The starting design is a 70-residue helical minibinder that lays its second and third helices against the loops of its target, a blue (type 1) copper domain-containing protein. All structures and effects here come from a structure prediction model, and real binding may differ.

Target sequence: MIRRRRFLTVTAASTVPLVAGCTGANNGGSGRDGATVEETSDVSMTGNQFQPRNIHVDAGTTVTWSNDDDFDHTVTSASENWDKDTNVSGEGQTTHTFENNGVYDVYCTIHGGSDLSGMSMKVGVGDATIESPLGGDSGGSGEDPY

Starting binder: DEKIILFYLILYKILSLYYILKFMLKNGEKNESTRYIYIEIEKLYQYSKKKGFDKDFKKLFKIIQKDYQQ

Here is the predicted structure of the unmutated complex.
């Protein structure tokens, strides 16, 4: 029994309320990717954005960037802790294996700046935490030109 | 015909922006301003595809892309 259903009271109630009430700052969150950090190793390059814009992976994980636009993007280092500068044609992919803990800054040299303006993202690796996730409000201004 | 008017409006805007971009690149400028102009051309190209002009603008956009990405 191991407190067979003391377990009931501890597990269901305490876990859910703690999650629901912990940050509060995002309770209005409609899931804007720029404000959150996703646990994934798959990034889409679409609409001149990295989606998700902020990701976390374990050390030793291979991240895949897939270009879902029909024009080129790059996956280029914007921080000094790594070195990548790869052109990715439409429907193409590139990968990188992150072996060391850290926060890695990434940008597209065509549609973003190394200051993380425009098309840019962050990758948190291992024990590192992305302290300032890149925001969604400054994301693409998606208005029709007409 | 409204569709043909839209086609030439898109073409005019792309060519006007491309002229400015070429001038700035020729003067050795490659900065946030040229990036913004290039992105506007790219948005117009995407809009043209949405309106059914994909084949008509693809070659022009490839030329502009090549000039910018040198």
């Amino acid at each position: 029994m191991i407190r067979r259903r003391r377990f009931l009271t501890v597990t269901a109630a305490s876990t859910v309320p703690l999650v629901a009430g912990c940050t509060g700052a995002n309770n209005g969150g409609s899931g804007r990717d720029g404000a959150t950090v996703e646990e994934t190793s798959d990034v889409s390059m679409t609409g001149n954005q990295f989606q998700p814009r902020n990701i976390h992976v374990d050390a030793g994980t291979t991240v895949t960037w897939s270009n879902d636009d029909d024009f080129d993007h790059t996956v280029t280092s914007a921080s000094e802790n790594w070195d990548k500068d790869t052109n990715v044609s439409g429907e193409g992919q590139t990968t990188h294996t992150f072996e060391n803990n850290g926060v890695y800054d990434v940008y597209c040299t065509i549609h973003g700046g190394s200051d993380l303006s425009g098309m840019s993202m962050k990758v948190g690796v291992g024990d590192a935490t992305i302290e300032s996730p890149l925001g969604g409000d400054s994301g693409g201004s998606g208005e029709d030109p007409y | 015909d409204e569709k043909i008017i839209l086609f030439y409006l898109i073409l005019y805007k792309i060519l006007s922006l491309y002229y400015i971009l070429k001038f700035m690149l020729k003067n050795g400028e490659k900065n946030e301003s040229t990036r913004y102009i290039y992105i506007e051309i790219e948005k117009l190209y995407q809009y043209s595809k949405k309106k059914g002009f994909d084949k008509d603008f693809k070659k022009l956009f490839k030329i502009i892309q090549k000039d910018y990405q040198q």

Helix 2 does most of the work. Its R35 lies against target H111 and G112 and hydrogen bonds to target S117, while its E42 hydrogen bonds to target N48 and H111. Binder K49 forms a salt bridge with target D70. Around these polar contacts, binder Q46 and F61 cover target F71, and binder Y38 and Q69 cover target I110. Each variant is built on the best design so far, which we call the reference.

In the L9I/E32D/R35Y/Y68R variant, predicted recognition of the target is far poorer. The model cannot place the binder reliably. Losing the arginine that reaches target S117 is a plausible cause, but the swaps cannot be separated.

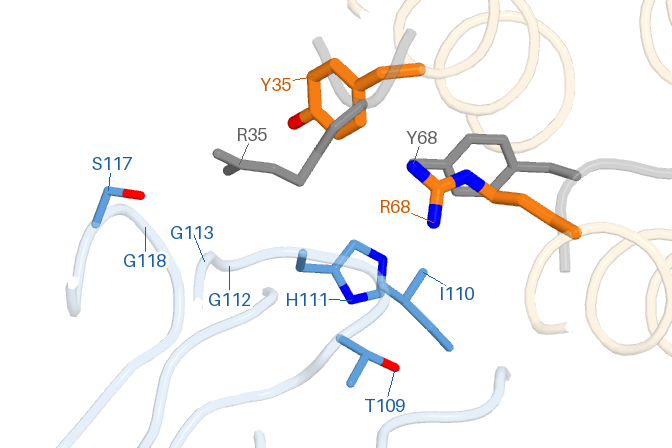
R35Y and Y68R beside target I110, H111, G112 and S117, with old side chains gray, new ones orange and target residues blue. Dashes in these pictures mark polar contacts in a single prediction; the text goes by what most predictions agree on, which may be fewer bonds.

The interaction made by L9I/K13R/Y38M/K43E is predicted to lose strength against the reference. Of the replaced residues, only Y38 had a steady partner, target I110. With no dependable complex to inspect, the cause stays open.

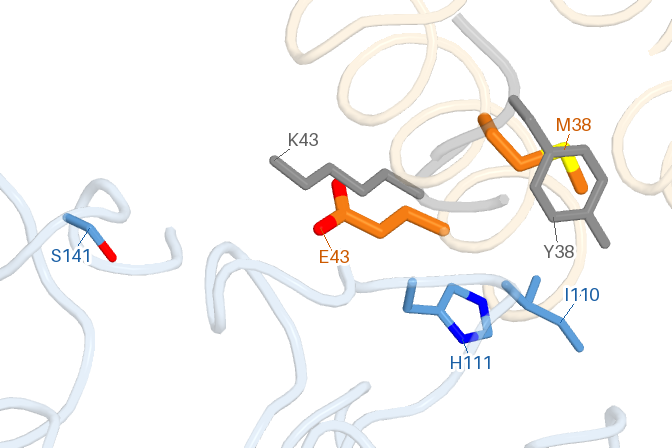
K43E and Y38M with target I110, H111 and S141.

R35L/E42M/Q46V/Q69I appears, in the model, to impair binding severely. No convincing arrangement emerges. Leucine and methionine cannot make the side-chain hydrogen bonds that binder R35 and E42 offered target S117, N48 and H111, which probably contributes.

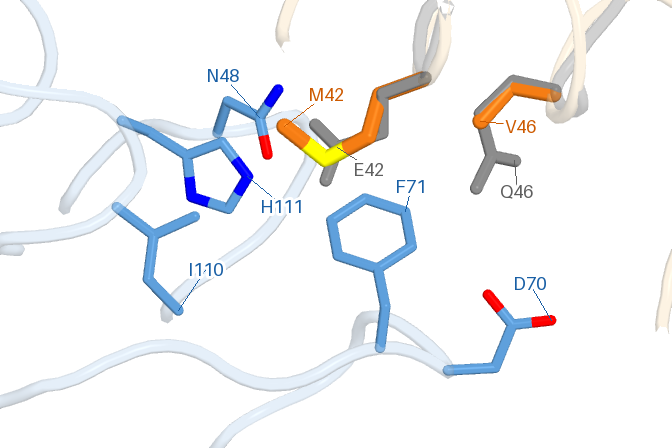
E42M and Q46V, overlaid on the earlier pose, near target N48, F71 and H111.

Modeling suggests that with K43E/S48G/D54Q/F61L the binder gains a great deal of affinity. It resettles so that its Q54 and Y45 hydrogen bond to target D70, and its K49 now lies against that aspartate too. Binder L61 takes over the phenylalanine's contact with target F71, while positions 43 and 48 have no steady partner. A neutral amide should suit a nearby carboxylate better than another acid does, though D54Q is not tested alone. All four swaps enter the reference.

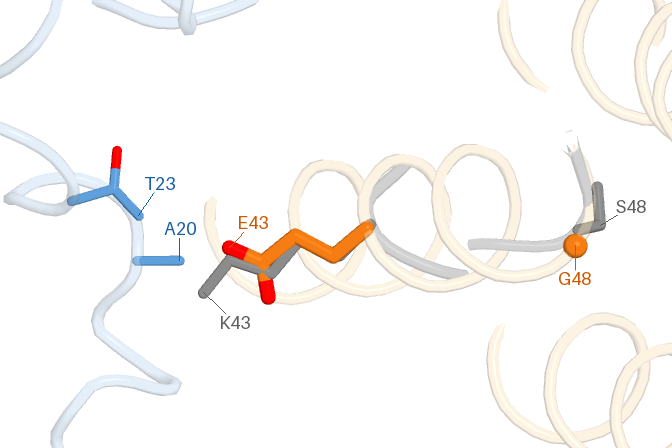
K43E and S48G near target A20 and T23, with the old binder overlaid on the new pose.

With E32Y/E40F/Q46M/Q69F, computed recognition is much poorer, and the binder's position becomes uncertain. The glutamines had rested on target F71 and I110, so hydrophobic replacements might seem natural, but this set gains nothing from its added nonpolar surface.

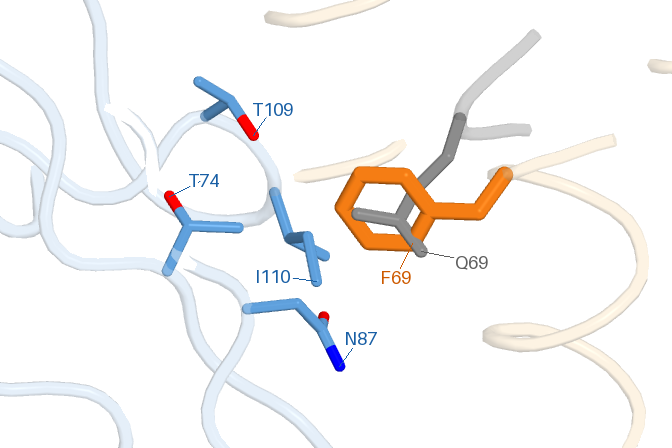
Q69F among target T74, N87, T109 and I110.

The modelled interaction of the Q69I variant is far weaker than that of the reference. Isoleucine still meets target I110, but the binder moves and its Q65 loses a hydrogen bond to target D72. In this background, the cost seems to come through that movement.

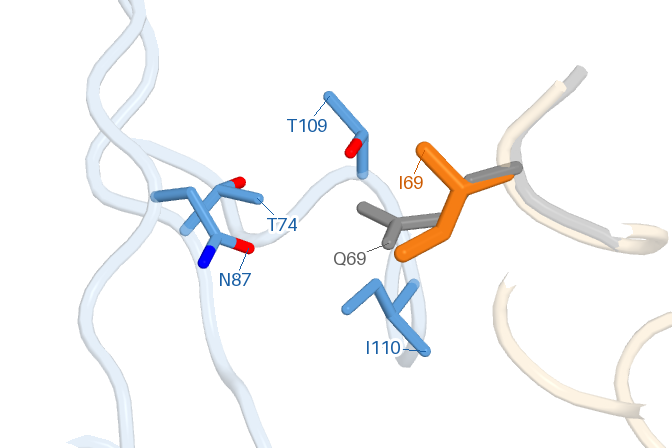
Q69I among target T74, N87, T109 and I110.

I39T is predicted to impair binding sharply. Isoleucine sat against target H111, which the smaller, more polar threonine only grazes. The binder also shifts, breaking the hydrogen bond from its R35 to target S117, and this indirect loss may be the more important one.

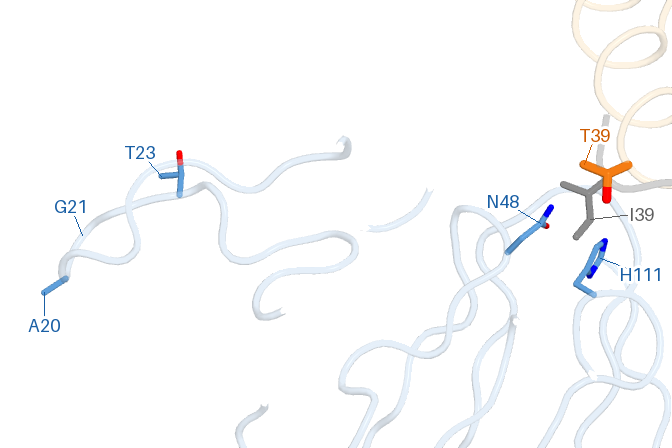
I39T with target A20, G21, N48 and H111.

The model suggests that E42S/Y45A/Y47Q/Q54R costs the binder much of its affinity. It finds no trustworthy pose. Serine is probably too short to bridge target N48 and H111, and alanine removes the ring and hydroxyl that engaged target F71 and D70, so the damage may be shared.

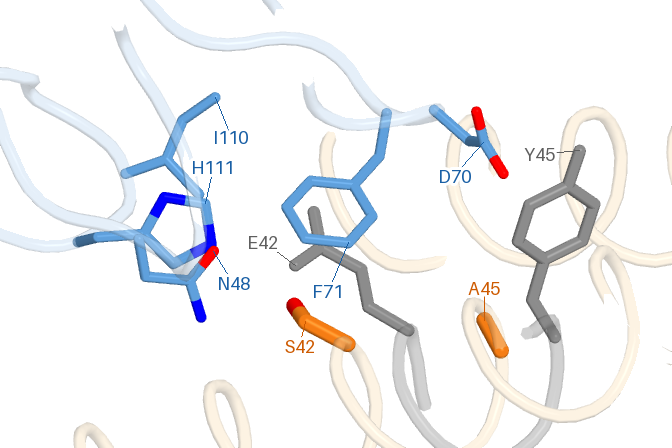
E42S and Y45A facing target N48, D70, F71 and H111.

In I39F/E40D/Y47Q/K49Y, recognition is expected to be far poorer. The complex is too uncertain to read new contacts from. Tyrosine cannot reproduce the salt bridge between binder K49 and target D70, and phenylalanine may be too bulky beside target H111.

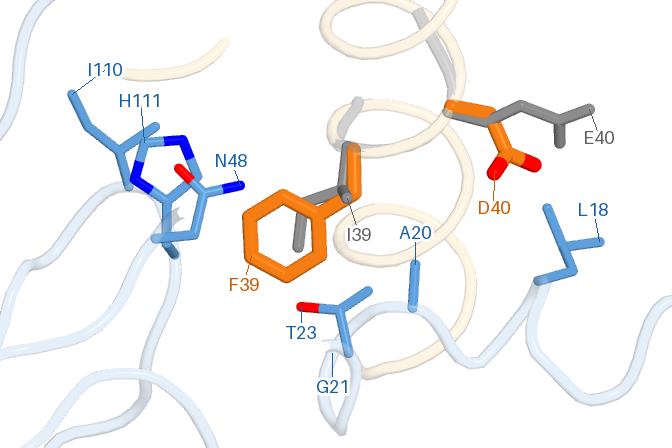
I39F and E40D, overlaid on the earlier pose, near target A20, N48 and H111.

The interaction made by L9S keeps roughly the predicted strength of the reference. The pose shifts, but neither leucine nor serine at this helix 1 position holds a contact with the target. The swap is not kept.

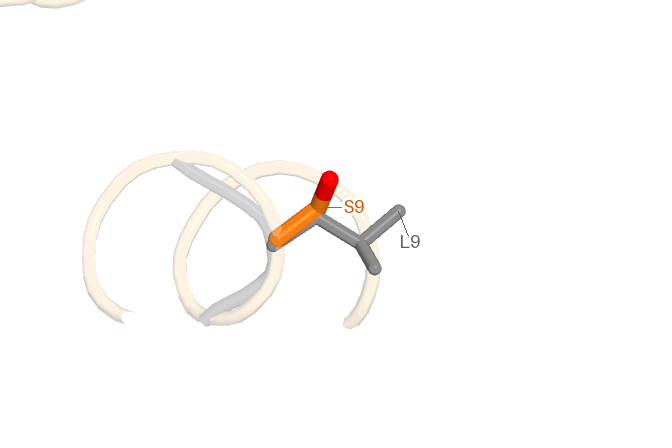
L9S, with the old binder overlaid on the new pose and no target residue close enough to draw.

K30R/I39R/E42S/Q69L appears to impair modelled binding greatly, leaving no well-defined complex. Binder I39 and E42 both lay against target H111, and exchanging them for a long cation and a short hydroxyl plausibly disrupts the fit around that ring.

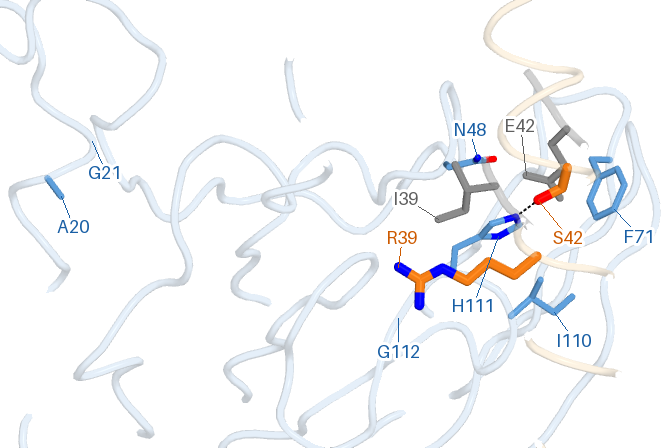
E42S and I39R with target N48, F71, I110 and H111.

Modeling indicates a large loss of affinity upon Q65I. This helix 3 glutamine touched target D72 and hydrogen bonded to it. Isoleucine leans on target F71 instead, and in the shifted pose binder K49 no longer lies snugly against target D70. The new nonpolar contact apparently cannot replace a donor facing an acid.

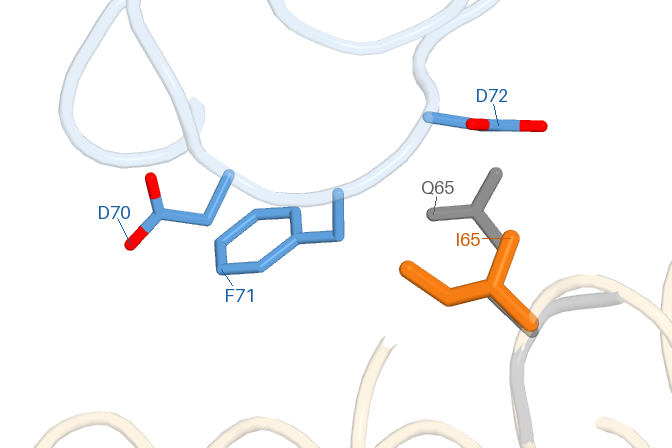
Q65I beside target D70, F71 and D72, with the old binder overlaid on the new pose.

In the Y38M variant, predicted recognition is better. Methionine only brushes target I110, where tyrosine had rested, and the binder repositions. Its K62 gains a hydrogen bond to target S89, and its Q65 reaches target F71 and hydrogen bonds to the backbone of target D72. In exchange, binder R35 loses a hydrogen bond to the target G112 backbone, and binder I39 and Q46 leave target H111 and F71, respectively. A slimmer, flexible side chain may let helix 3 seat better. This variant becomes the reference.

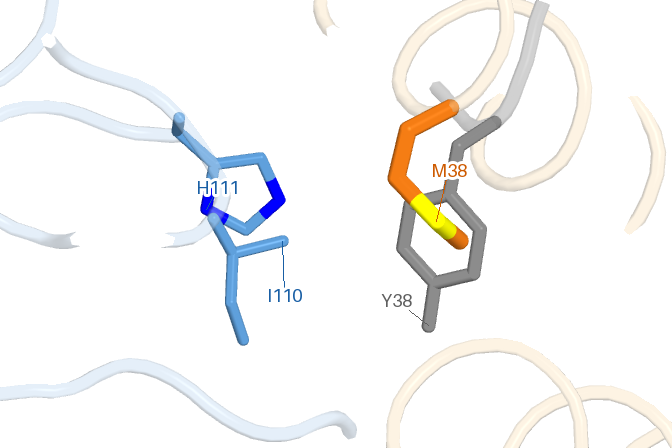
Y38M next to target I110 and H111.

The computed interaction of R35K/I39V/E42M/Q54I falls far below the reference in strength, and its geometry is unresolved. Lysine keeps arginine's charge without its guanidinium group, while the swaps at 42 and 54 remove hydrogen bonding partners for target N48, H111 and D70. Any of these could matter.

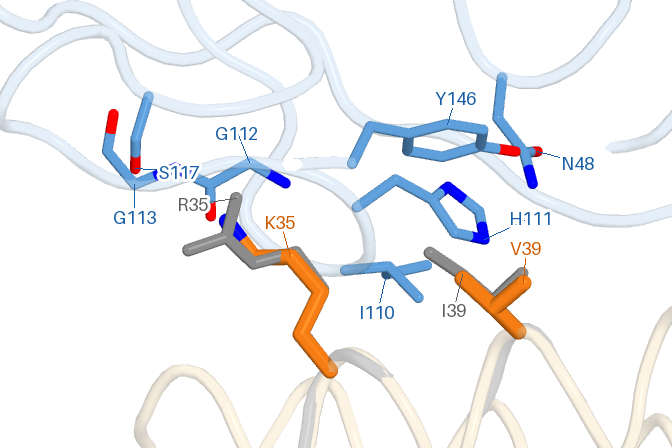
R35K and I39V, overlaid on the earlier pose, with target H111, G112, S117 and Y146.

E32F/R35S/I39L/Q65S is expected to impair binding heavily. The binder finds no reliable seat. The serines remain polar, but likely lack the reach that took binder R35 to target S117 and binder Q65 to the target D72 backbone.

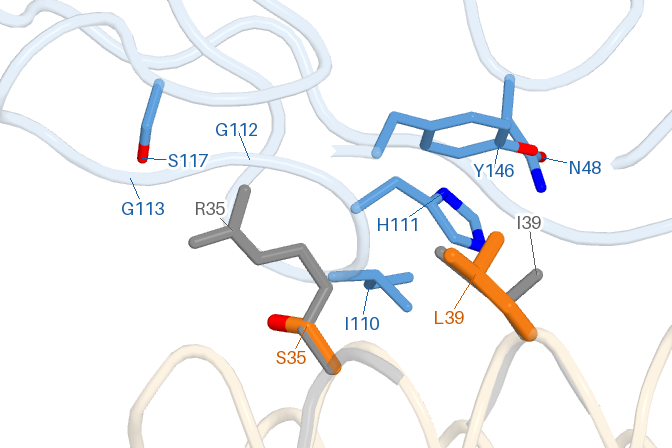
R35S and I39L, overlaid on the earlier pose, with target H111, G112, S117 and Y146.

Modeling suggests that affinity drops steeply with R35N/Y45I/Q65F/Y68L. The old side chains engaged target S117, D70, D72 and I110, respectively, so the changes span the interface. Without a credible pose, no single swap can be blamed.

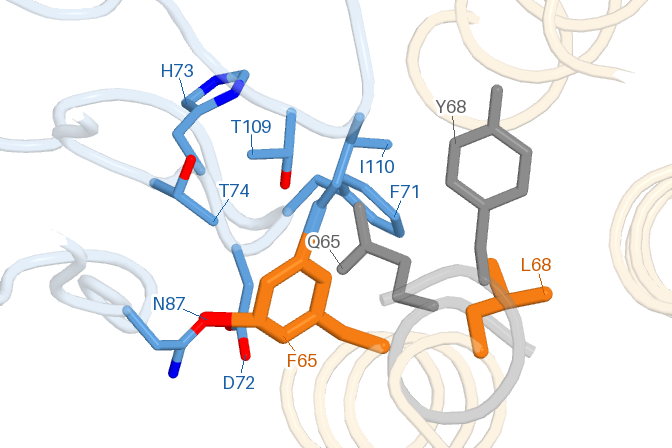
Q65F and Y68L near target F71, D72, T74 and I110.

In L9S/T34S/K59P/Q69I, modelled recognition is better. Binder Q69 had been hydrogen bonding to target N87. Isoleucine gives that up, keeps target I110 and adds target T74, whose methyl group could suit a nonpolar neighbor. The other swapped positions have no steady target contact, though proline may alter helix 3 as the pose shifts. Since Q69I alone did badly earlier, its effect may depend on Y38M or on the accompanying swaps. All four are carried forward.

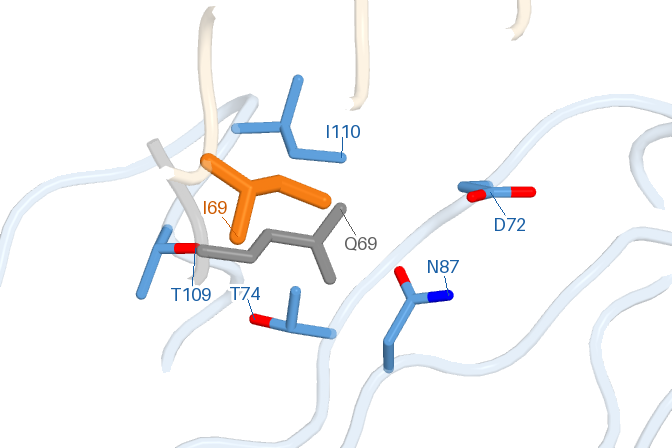
Q69I with target D72, T74, N87 and I110.

The interaction made by E43W is predicted to be about as strong as the reference. Neither glutamate nor tryptophan engages the target steadily here, so the large ring seems to have nothing to bury against. The reference keeps E43.

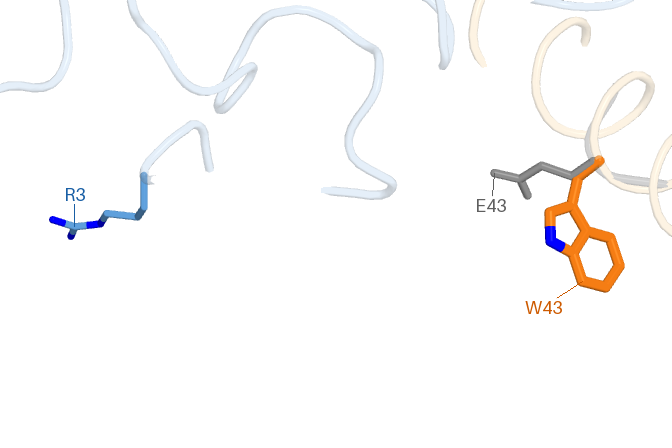
E43W with target R3.

The best design overall is therefore L9S/T34S/Y38M/K43E/S48G/D54Q/K59P/F61L/Q69I, with a confidently modelled interface and far better predicted binding than the start.

Final binder: DEKIILFYSILYKILSLYYILKFMLKNGEKNESSRYIMIEIEELYQYGKKKGFQKDFKPLLKIIQKDYIQ

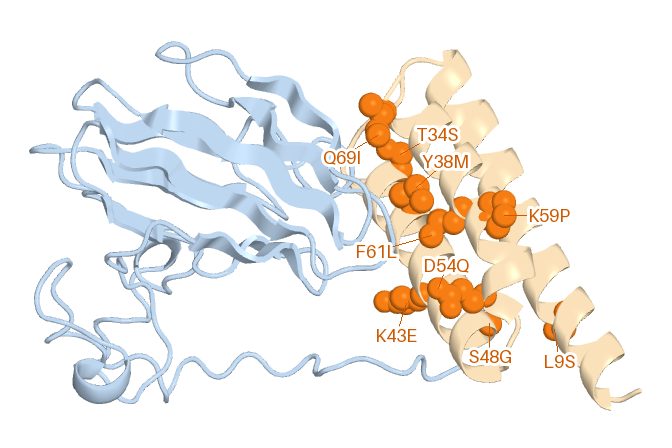
The final complex, with the target pale blue, the binder pale orange and side chains that differ from the start as orange spheres.

The predictions favor a binder that meets this target's loops with long polar side chains. On helix 2, that means arginine at 35 for target H111, G112 and S117, and glutamate at 42 for target N48 and H111. The target's acidic loop calls for donors and positive charge: binder Y45, Q46, K49 and Q54 gather around target D70, while binder K62 and Q65 hold target D72, with the lysine also reaching target S89. Binder E40 adds a salt bridge to target R3.

Nonpolar contact is favored in specific places, with binder Y45 and L61 on target F71, binder Y68 on target I110 and, in the final background, binder I69 against target T74 and I110. Methionine is preferred to tyrosine at binder position 38, and isoleucine to threonine at 39, whereas 9 and 43 tolerate the single swaps tried.

What the predictions discourage is shortening the polar anchors or making them hydrophobic. The evidence is direct for binder Q65. For binder R35, E42, Y45 and K49 it comes only from combined swaps, but every variant that replaces one of them is predicted to bind far more weakly.